The target is DNA-directed RNA polymerases I, II, and III subunit RPABC3, a eukaryotic protein.

Target sequence: MVFLLEDLFDVKDIDQDGKKFDNVSRIQALSQTYGLELTIDINTEIYPMKIFDRFSMALSTNLRKDGEPDEGVYDQSGVETFADDFEYVMHGKVFKQYRKPGETEMSVFVSFGGLLMHLRGDEQQLNKLELDTKVYLLMRKN

Starting nanobody, numbered sequentially from its first residue: QVQLQESGGGLVQAGGSLRLSCAASGNTSSIYPMGWYRQAPGKEREFVAAISLRGRTSYADSVKGRFTISRDNAKNTVYLQMNSLKPEDTAVYYCASGGRDYWGQGTQVTVSS

Predicted complex (target, then binder):
């Protein structure tokens, strides 16, 4: 299975505009390979984050390692998933794409049940994240 | 290019205090976040504390309540106030800027029992 996106991110700030909710923090990070700017809401009660943390993040349409469709149904016992290799997983949907005419910079917005993600960077890395695409976000600290 | 100069290290008895400074020079337009790592002999470099552009802070669990990071933006300088020092705090302390983009040469902190 090829991920739609995978990179290593460095946390630059946490709740830079103040904390709104006790168990959620808004993380600002920058990716190492593609220079992607990430703003993402994380449940920090279960997944604590610190400034300078480095994490791997991947986006995929499917958690199954065998490549078979999961169709969003309950995972069956005994099937290996990418979730086993990661520490934090969310499932959500791309609800907005934006690109200035004539520019290669693109923004993609994903909602994970009300937790928001904004990715900004070169369209070559982001154009596969089309409107209404359902995605899994996978994170692991390094 | 950013250059980082640490100072304030030294020898101190357990229970004592030290204050480290890290001054940034060169292209200082994007020096945040700034912070501190440390490395004891034979160990991996580990996170200590960081401060963001907006003044938010993060601390390693092992130093929370004992260490305080602060800054003086007019001087492009961050400080690490280290209180209640323990022998396990002995390490070379490195300043970092832009996350992990730029590193200082390090300053030795030795805590004797």
């Amino acid at each position: 299975m090829v991920f739609l996106l995978e990179d290593l991110f460095d946390v630059k700030d946490i709740d830079q505009d103040g904390k709104k909710f006790d168990n959620v923090s808004r993380i600002q990070a920058l990716s190492q390979t593609y220079g992607l700017e990430l703003t993402i809401d994380i449940n920090t009660e279960i997944y604590p984050m610190k400034i300078f943390d480095r994490f791997s993040m991947a986006l995929s349409t499917n958690l199954r390692k065998d490549g078979e469709p999961d169709e969003g149904v309950y995972d069956q016992s005994g099937v290996e998933t990418f979730a086993d290799d990661f520490e934090y997983v969310m499932h959500g949907k791309v609800f907005k794409q934006y690109r200035k005419p004539g520019e290669t910079e693109m923004s993609v917005f994903v909602s994970f049940g009300g937790l928001l993600m904004h990715l900004r960077g070169d369209e070559q890395q982001l154009n596969k994240l089309e409107l209404d695409t359902k995605v899994y976000l996978l994170m692991r600290k390094n | 290019q950013v250059q980082l100069q640490e100072s304030g290290g030294g020898l101190v008895q357990a229970g004592g205090s030290l204050r480290l400074s890290c001054a940034a020079s060169g292209n200082t337009s994007s020096i945040y976040p700034m912070g501190w790592y440390r490395q004891a002999p034979g160990k991996e470099r580990e996170f200590v504390a960081a401060i963001s552009l907006r003044g938010r802070t993060s601390y390693a669990d092992s130093v929370k309540g004992r260490f305080t990071i602060s800054r003086d933006n007019a001087k492009n300088t961050v400080y690490l106030q280290m209180n209640s020092l323990k022998p396990e705090d002995t390490a070379v302390y490195y300043c970092a800027s832009g996350g992990r983009d730029y590193w200082g040469q390090g300053t030795q902190v030795t805590v004797s029992s």

Nothing here was tested in the laboratory: the structures, the contacts and every effect on binding are a model's predictions.

### Round 1: positions 35 and 58

Two mutations were made together: valine in place of Gly35 in CDR1 and tyrosine in place of Ser58 in CDR2. The variant came out far behind the starting design, which stayed the parent. In the parent, Ser58 lay against the target's Lys50 and Ile51, and its side chain hydrogen-bonded to the backbone of Ile51; Gly35 only grazed Phe52. The model found no reliable arrangement for the variant, so its new contacts cannot be read. Both replacements are larger, and crowding is a plausible cause, but the pair cannot be separated.

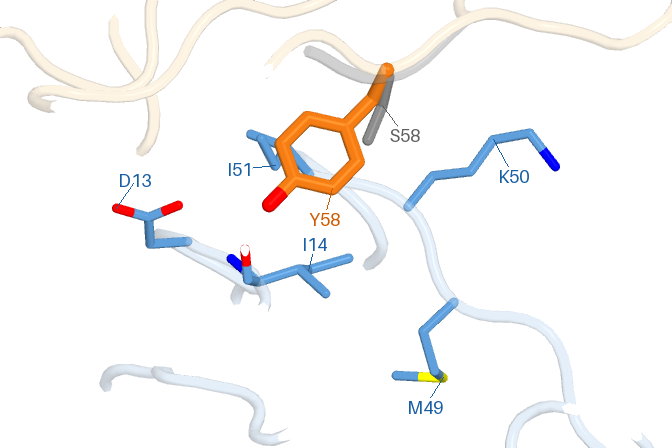
Tyrosine (orange) in place of Ser58 (gray), laid onto the parent's pose near the target's Asp13, Lys50 and Ile51 (blue). Dashes in these pictures mark polar contacts in a single prediction; some don't hold up in repeat predictions, and the text doesn't count them.

### Round 2: positions 34 and 100

Leucine in place of Met34 in CDR1 was combined with asparagine in place of Arg100 in CDR3. The variant was predicted to bind more weakly, and the parent was kept. Position 34 touched the target's Phe52 only lightly before and after. Arg100 had hydrogen-bonded through its side chain to the backbone of Phe52 and lain against the target's Arg54, despite the like charges. Asn100 kept only slight contact with both, probably because it is shorter. Nearby, Gly98 lost a backbone hydrogen bond to Lys12 while Gly99 gained one to Arg54.

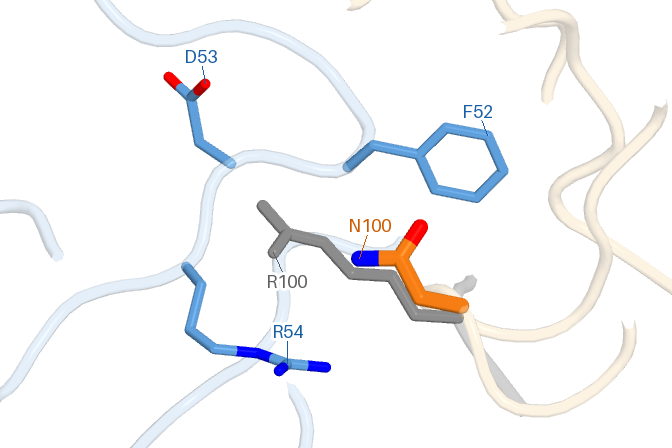
Asparagine in place of Arg100, with the target's Phe52, Asp53 and Arg54.

### Round 3: positions 50 and 54

This round put methionine in place of Ala50 and leucine in place of Arg54, both in CDR2. The prediction placed the variant far behind, and the parent did not change. Ala50 had rested on the target's Ile51 and Phe52, while Arg54 had touched Gln16 and formed a salt bridge with Asp17. The variant was modelled in a different pose, with Met50 against Val2 and Phe82, and Leu54 beside Glu6, Asp7 and Ser56. Leucine has no charge to pair with Asp17, which may have helped release the original site, though methionine's extra bulk may matter as much.

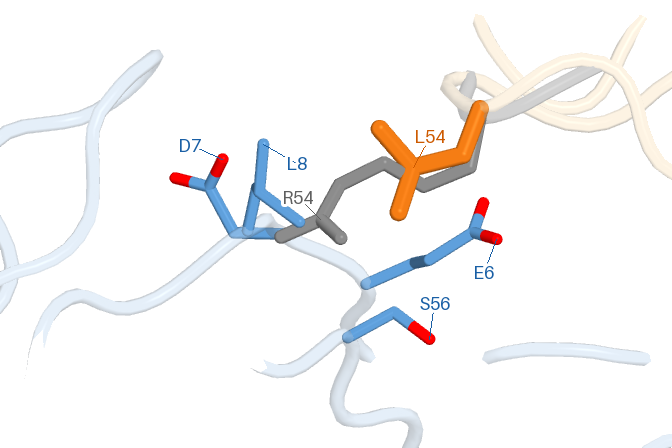
Leucine in place of Arg54, with the old binder laid onto the new pose near the target's Glu6, Asp7, Leu8 and Ser56.

### Round 4: position 100

Glycine in place of Arg100 was tried alone. It was predicted to bind much more weakly, so the parent stood. The arginine's hydrogen bond to the backbone of the target's Phe52 came from its side chain, and glycine has none to offer. That loss is the likeliest reason, although the model gave no dependable pose in which to check it.

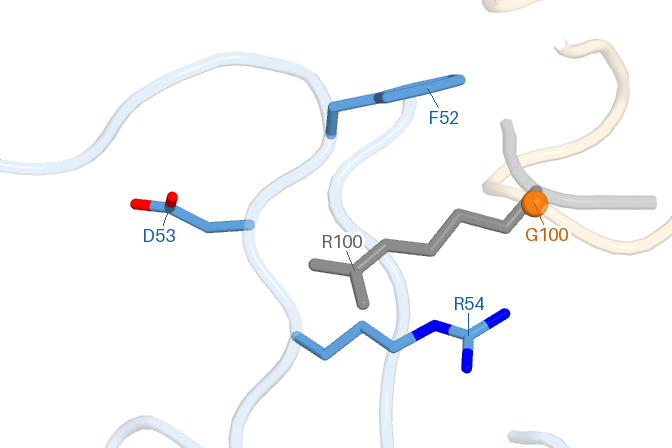
Glycine in place of Arg100, with the target's Phe52, Asp53 and Arg54.

### Round 5: positions 52 and 96

Tyrosine replaced Ser52 in CDR2, and phenylalanine replaced Ala96 in CDR3. Together they came out far behind in the prediction, and the parent was retained. Ser52 had hydrogen-bonded to the target's Asp13, and Ala96 had sat against Phe52. No trustworthy pose emerged for the variant. Both mutations put a large aromatic ring where a small side chain had met the target, so a clash is a reasonable inference, but either could be responsible.

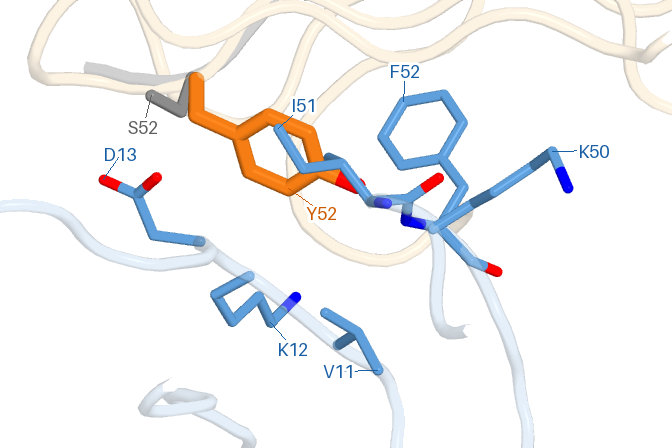
Tyrosine in place of Ser52, laid onto the parent's pose near the target's Lys12, Asp13, Ile51 and Phe52.

### Round 6: position 59

The single mutation was tryptophan in place of Tyr59, in CDR2. It came out ahead in the prediction and became the new parent. Tyr59 had made only faint contact with the target's Lys50; at Trp59 the backbone formed a hydrogen bond to that lysine. Because the new bond belongs to the backbone, the contacts do not show what the larger ring itself contributed.

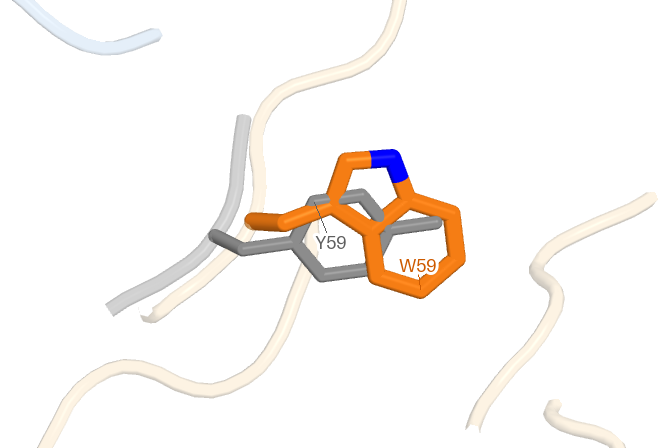
Tryptophan in place of Tyr59, with no target residue close enough to be drawn.

### Round 7: position 33

Alanine was placed at Pro33, in CDR1. The variant was predicted to bind more weakly than the Trp59 parent, which was kept. Pro33 had covered the target's Lys12, Ile51 and Phe52; Ala33 reached only Phe52. Phe47 and Ala96 of the binder also lost their contacts with Phe52. Tyr32 moved against Lys12, and Gly99 gained a backbone hydrogen bond to Arg54, but these gains did not compensate. Alanine's smaller nonpolar surface probably explains the thinner contact.

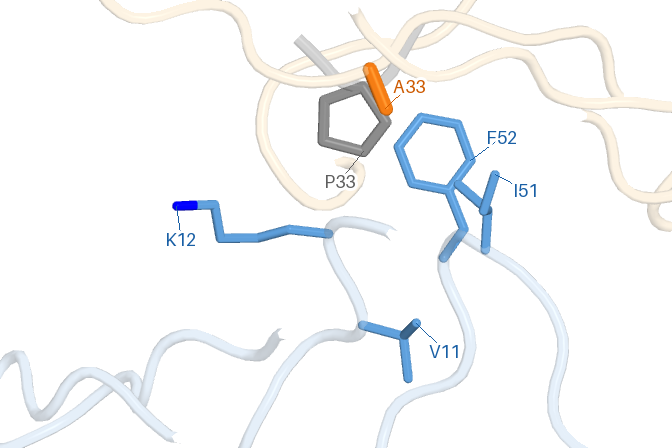
Alanine in place of Pro33, with the target's Val11, Lys12, Ile51 and Phe52.

### Round 8: position 33

Here leucine took the place of Pro33. The prediction put it far behind, and the parent was unchanged. Leucine is nonpolar like proline, so greasiness alone was evidently not enough. It is also bulkier and more flexible, which may suit the space over Lys12, Ile51 and Phe52 poorly; without a reliable pose, this remains a guess.

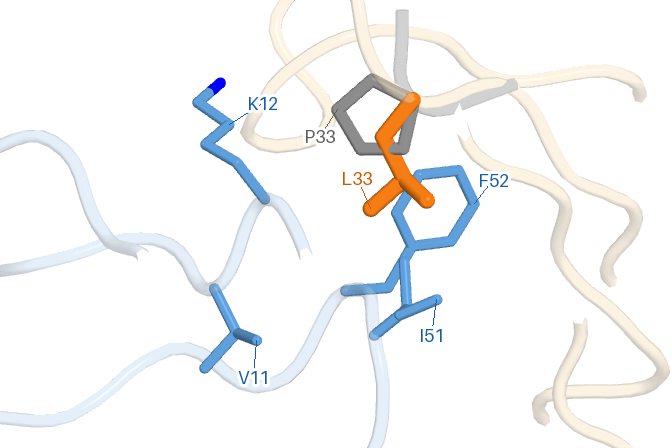
Leucine in place of Pro33, laid onto the parent's pose near the target's Val11, Lys12, Ile51 and Phe52.

### Round 9: positions 58 and 101

Alanine in place of Ser58 was paired with tyrosine in place of Asp101, in CDR3. The pair was predicted to bind much more weakly, and the parent remained. Alanine cannot make the side-chain hydrogen bond that Ser58 made to the backbone of the target's Ile51. Tyrosine lacks the negative charge with which Asp101 formed a salt bridge to the target's Arg54, though that charge also lay near Asp10. Either loss could account for the result, and the model offered no firm pose to decide between them.

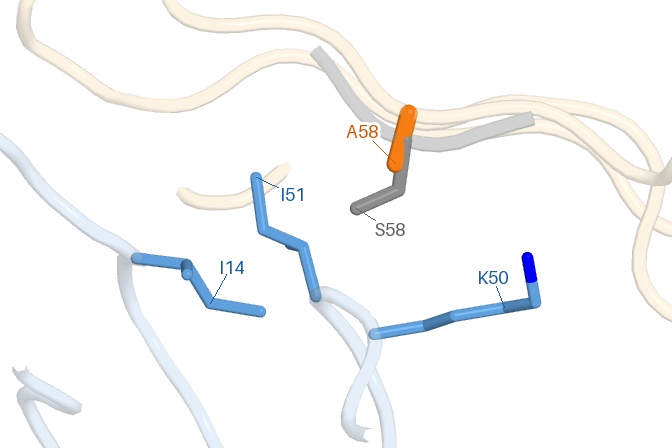
Alanine in place of Ser58, laid onto the parent's pose near the target's Ile14, Lys50 and Ile51.

### Round 10: positions 54 and 99

Serine in place of the binder's Arg54 was joined by asparagine in place of Gly99, in CDR3. The variant was predicted to bind more tightly and became the parent. The salt bridge to the target's Asp17 disappeared, but Ser54 hydrogen-bonded to Asp13 through both backbone and side chain and still touched Gln16. Asn99, where glycine had made only light contact, lay against Asp10, hydrogen-bonded to Lys12 and made a backbone hydrogen bond to the target's Arg54. Tyr32 gained a backbone hydrogen bond to Lys12. Small polar side chains plausibly suit this charged surface, but the two mutations were not tested apart.

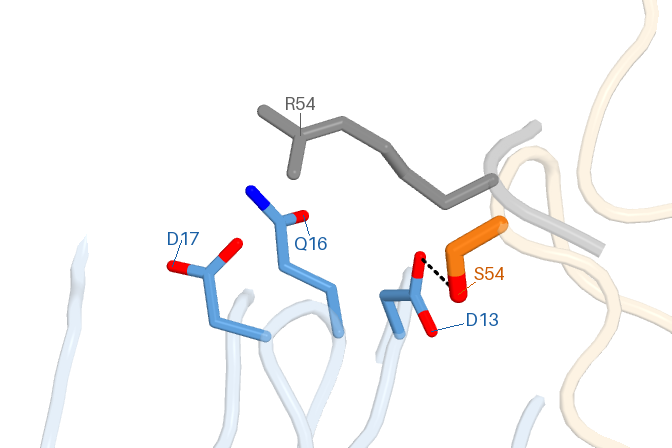
Serine in place of the binder's Arg54, with the target's Asp13, Gln16 and Asp17.

### Round 11: position 32

Arginine was substituted for Tyr32, in CDR1. It fell far behind in the prediction, and the Ser54/Asn99 parent was kept. Tyr32's backbone hydrogen bond to the target's Lys12 was lost, as was the one from Ser54 to Asp13. Arg32 instead sat close to Lys12, and repulsion between the two positive charges is the likely problem.

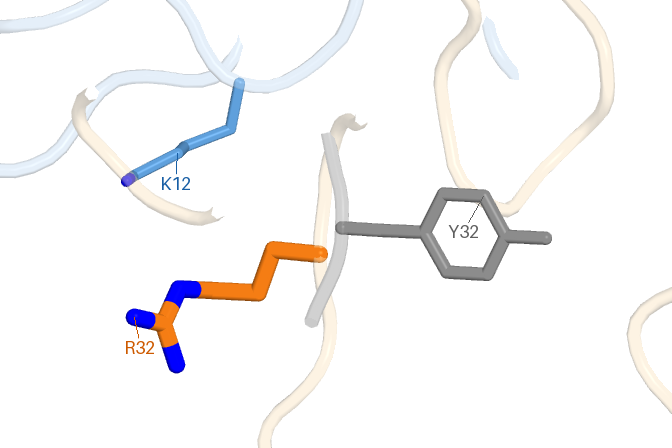
Arginine in place of Tyr32, with the target's Lys12.

### Round 12: positions 98 and 99

Serine replaced both Gly98 and Asn99 in CDR3. The prediction scarcely separated this variant from the parent, which was retained. Ser99 reproduced Asn99's contacts: it lay against the target's Asp10, hydrogen-bonded to Lys12 and kept the backbone bond to Arg54. Position 98 remained on the fringe, and Tyr32 lost its backbone bond to Lys12. Serine, also small and polar, appears able to stand in for asparagine here.

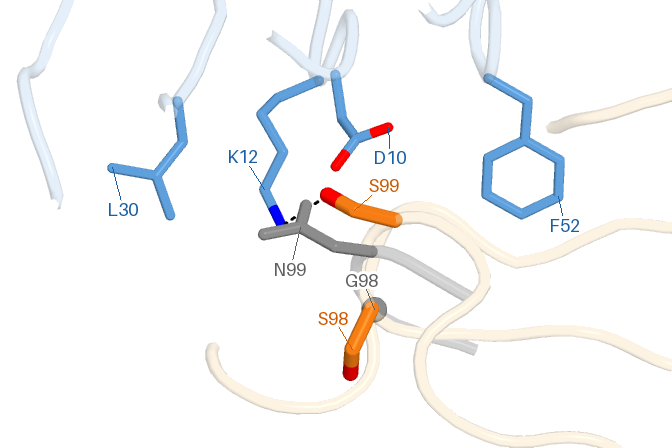
Serine in place of Gly98 and of Asn99, with the target's Asp10, Lys12, Leu30 and Phe52.

### Round 13: positions 32 and 50

Valine was introduced twice, in place of Tyr32 and in place of Ala50. The variant was predicted to bind much more weakly, so the parent carried on. Ala50 had nestled against the target's Ile51 and Phe52, and valine's added bulk there may be harmful. The change at Tyr32 could equally be at fault, and no dependable pose was available to settle it.

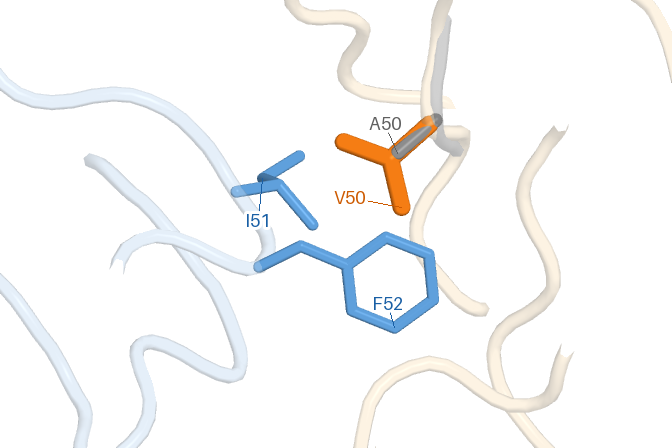
Valine in place of Ala50, laid onto the parent's pose near the target's Ile51 and Phe52.

### Round 14: position 59

Tyrosine was put back in place of Trp59. The two designs came out level in the prediction, and the parent was kept. The backbone hydrogen bond to the target's Lys50 gave way to a glancing touch, as in the starting design. The tryptophan's earlier advantage was therefore not evident in this parent, and the contacts do not say why.

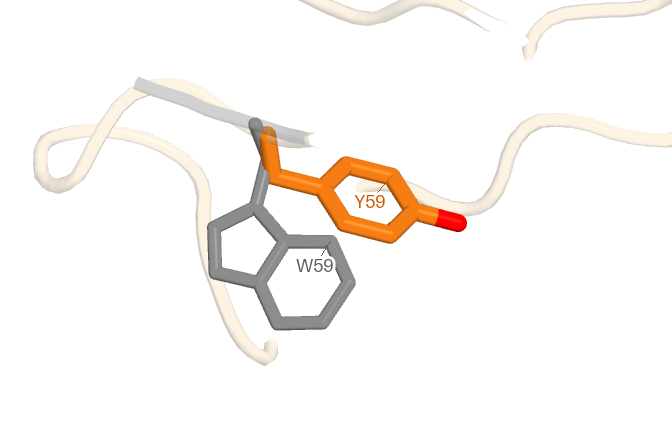
Tyrosine in place of Trp59, with no target residue close enough to be drawn.

### Round 15: position 35

Aspartate replaced Gly35 on its own. It was predicted to bind much more weakly, leaving the parent in place. Glycine had only skimmed the target's Phe52. Aspartate brings both bulk and a negative charge close to that aromatic residue, and either may be unwelcome; the model gave no clear pose to show which.

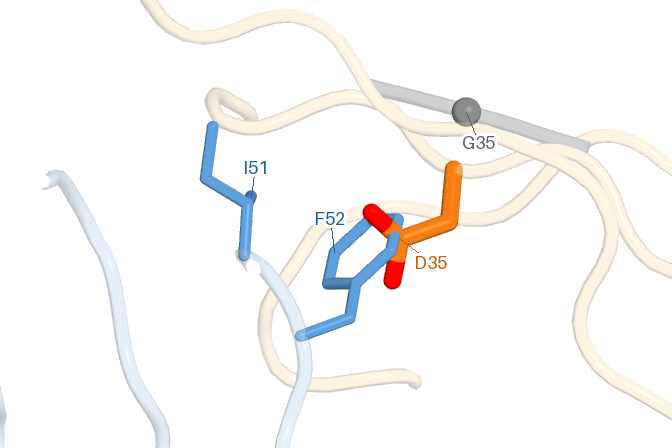
Aspartate in place of Gly35, laid onto the parent's pose near the target's Ile51 and Phe52.

### Round 16: position 52

Phenylalanine was tried in place of Ser52. It came out far behind in the prediction, and the parent held. Ser52 had hydrogen-bonded to the target's Asp13 and touched Ile51. Phenylalanine cannot form that side-chain bond, but tyrosine, which has a hydroxyl, had also failed here in a paired variant. Excess size is the explanation that fits both, although neither gave a reliable pose.

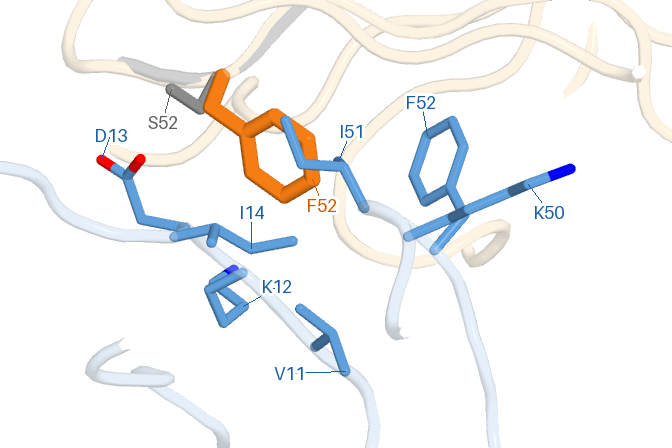
Phenylalanine in place of Ser52, laid onto the parent's pose near the target's Lys12, Asp13, Ile51 and Phe52.

### Round 17: positions 51 and 56

Valine in place of the binder's Ile51 was combined with glutamine in place of Arg56, both in CDR2. The variant was predicted to bind about as well as the parent, which was not replaced. Val51 made the same slight contact with the target's own Ile51. Gln56 kept the side-chain hydrogen bond to the backbone of Asp15 and also rested against that residue. Glutamine is polar but uncharged, which suggests that hydrogen bonding matters more here than positive charge.

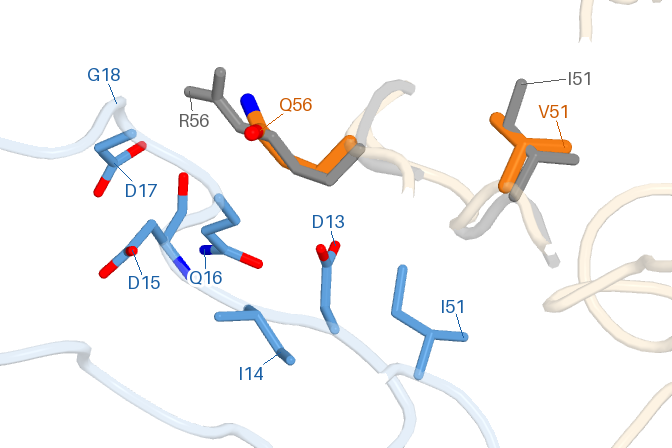
Glutamine in place of Arg56 and valine in place of the binder's Ile51, with the target's Asp13, Asp15, Gln16 and Ile51.

### The final design

The overall best was the Round 10 design, which carries tryptophan in place of Tyr59, serine in place of Arg54 and asparagine in place of Gly99. It was predicted to bind far more tightly than the starting nanobody.

Final sequence: QVQLQESGGGLVQAGGSLRLSCAASGNTSSIYPMGWYRQAPGKEREFVAAISLSGRTSWADSVKGRFTISRDNAKNTVYLQMNSLKPEDTAVYYCASGNRDYWGQGTQVTVSS

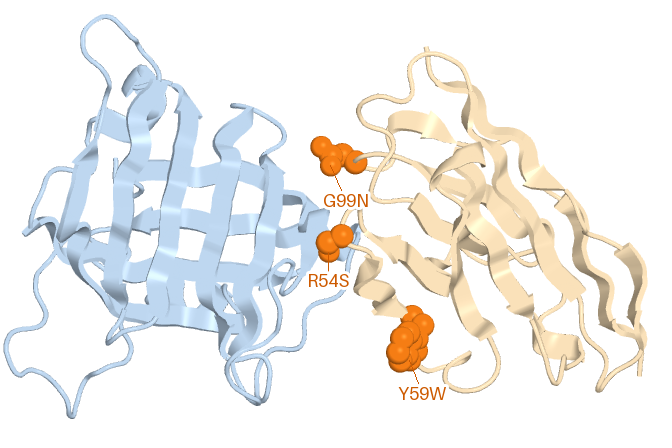
The whole final complex, with the target in pale blue, the binder in pale orange and the side chains that differ from the start as orange spheres.

### What this target wants from a binder

The predictions favor a compact nonpolar patch over the target's Ile51 and Phe52, ringed by polar groups. Pro33 is central to it: both smaller alanine and bulkier leucine were predicted to be worse. Ala50 and Ala96 also belong to the patch, and larger residues there appeared only in failing pairs, so keeping them small is prudent rather than proven. Gly35 is best left as glycine; aspartate failed alone and valine failed in a pair.

Around the patch, position 52 favors a small polar side chain facing Asp13, not an aromatic ring. Ser58 is worth keeping for its bond to the backbone of Ile51, though both of its replacements were tested with partners. Position 100 favors arginine, whose side chain reaches the backbone of Phe52 and, in the final model, forms a salt bridge with Asp10. Position 56 needs a side chain that can hydrogen-bond to the backbone of Asp15, and arginine or glutamine serves.

Serine at 54 with asparagine at 99 was favored as a pair, and serine at 99 seemed equally acceptable. Tryptophan at 59 helped in one parent but was matched by tyrosine in another. Above all, the predictions advise against positive charge at position 32, beside Lys12, and against added bulk where small residues meet the target.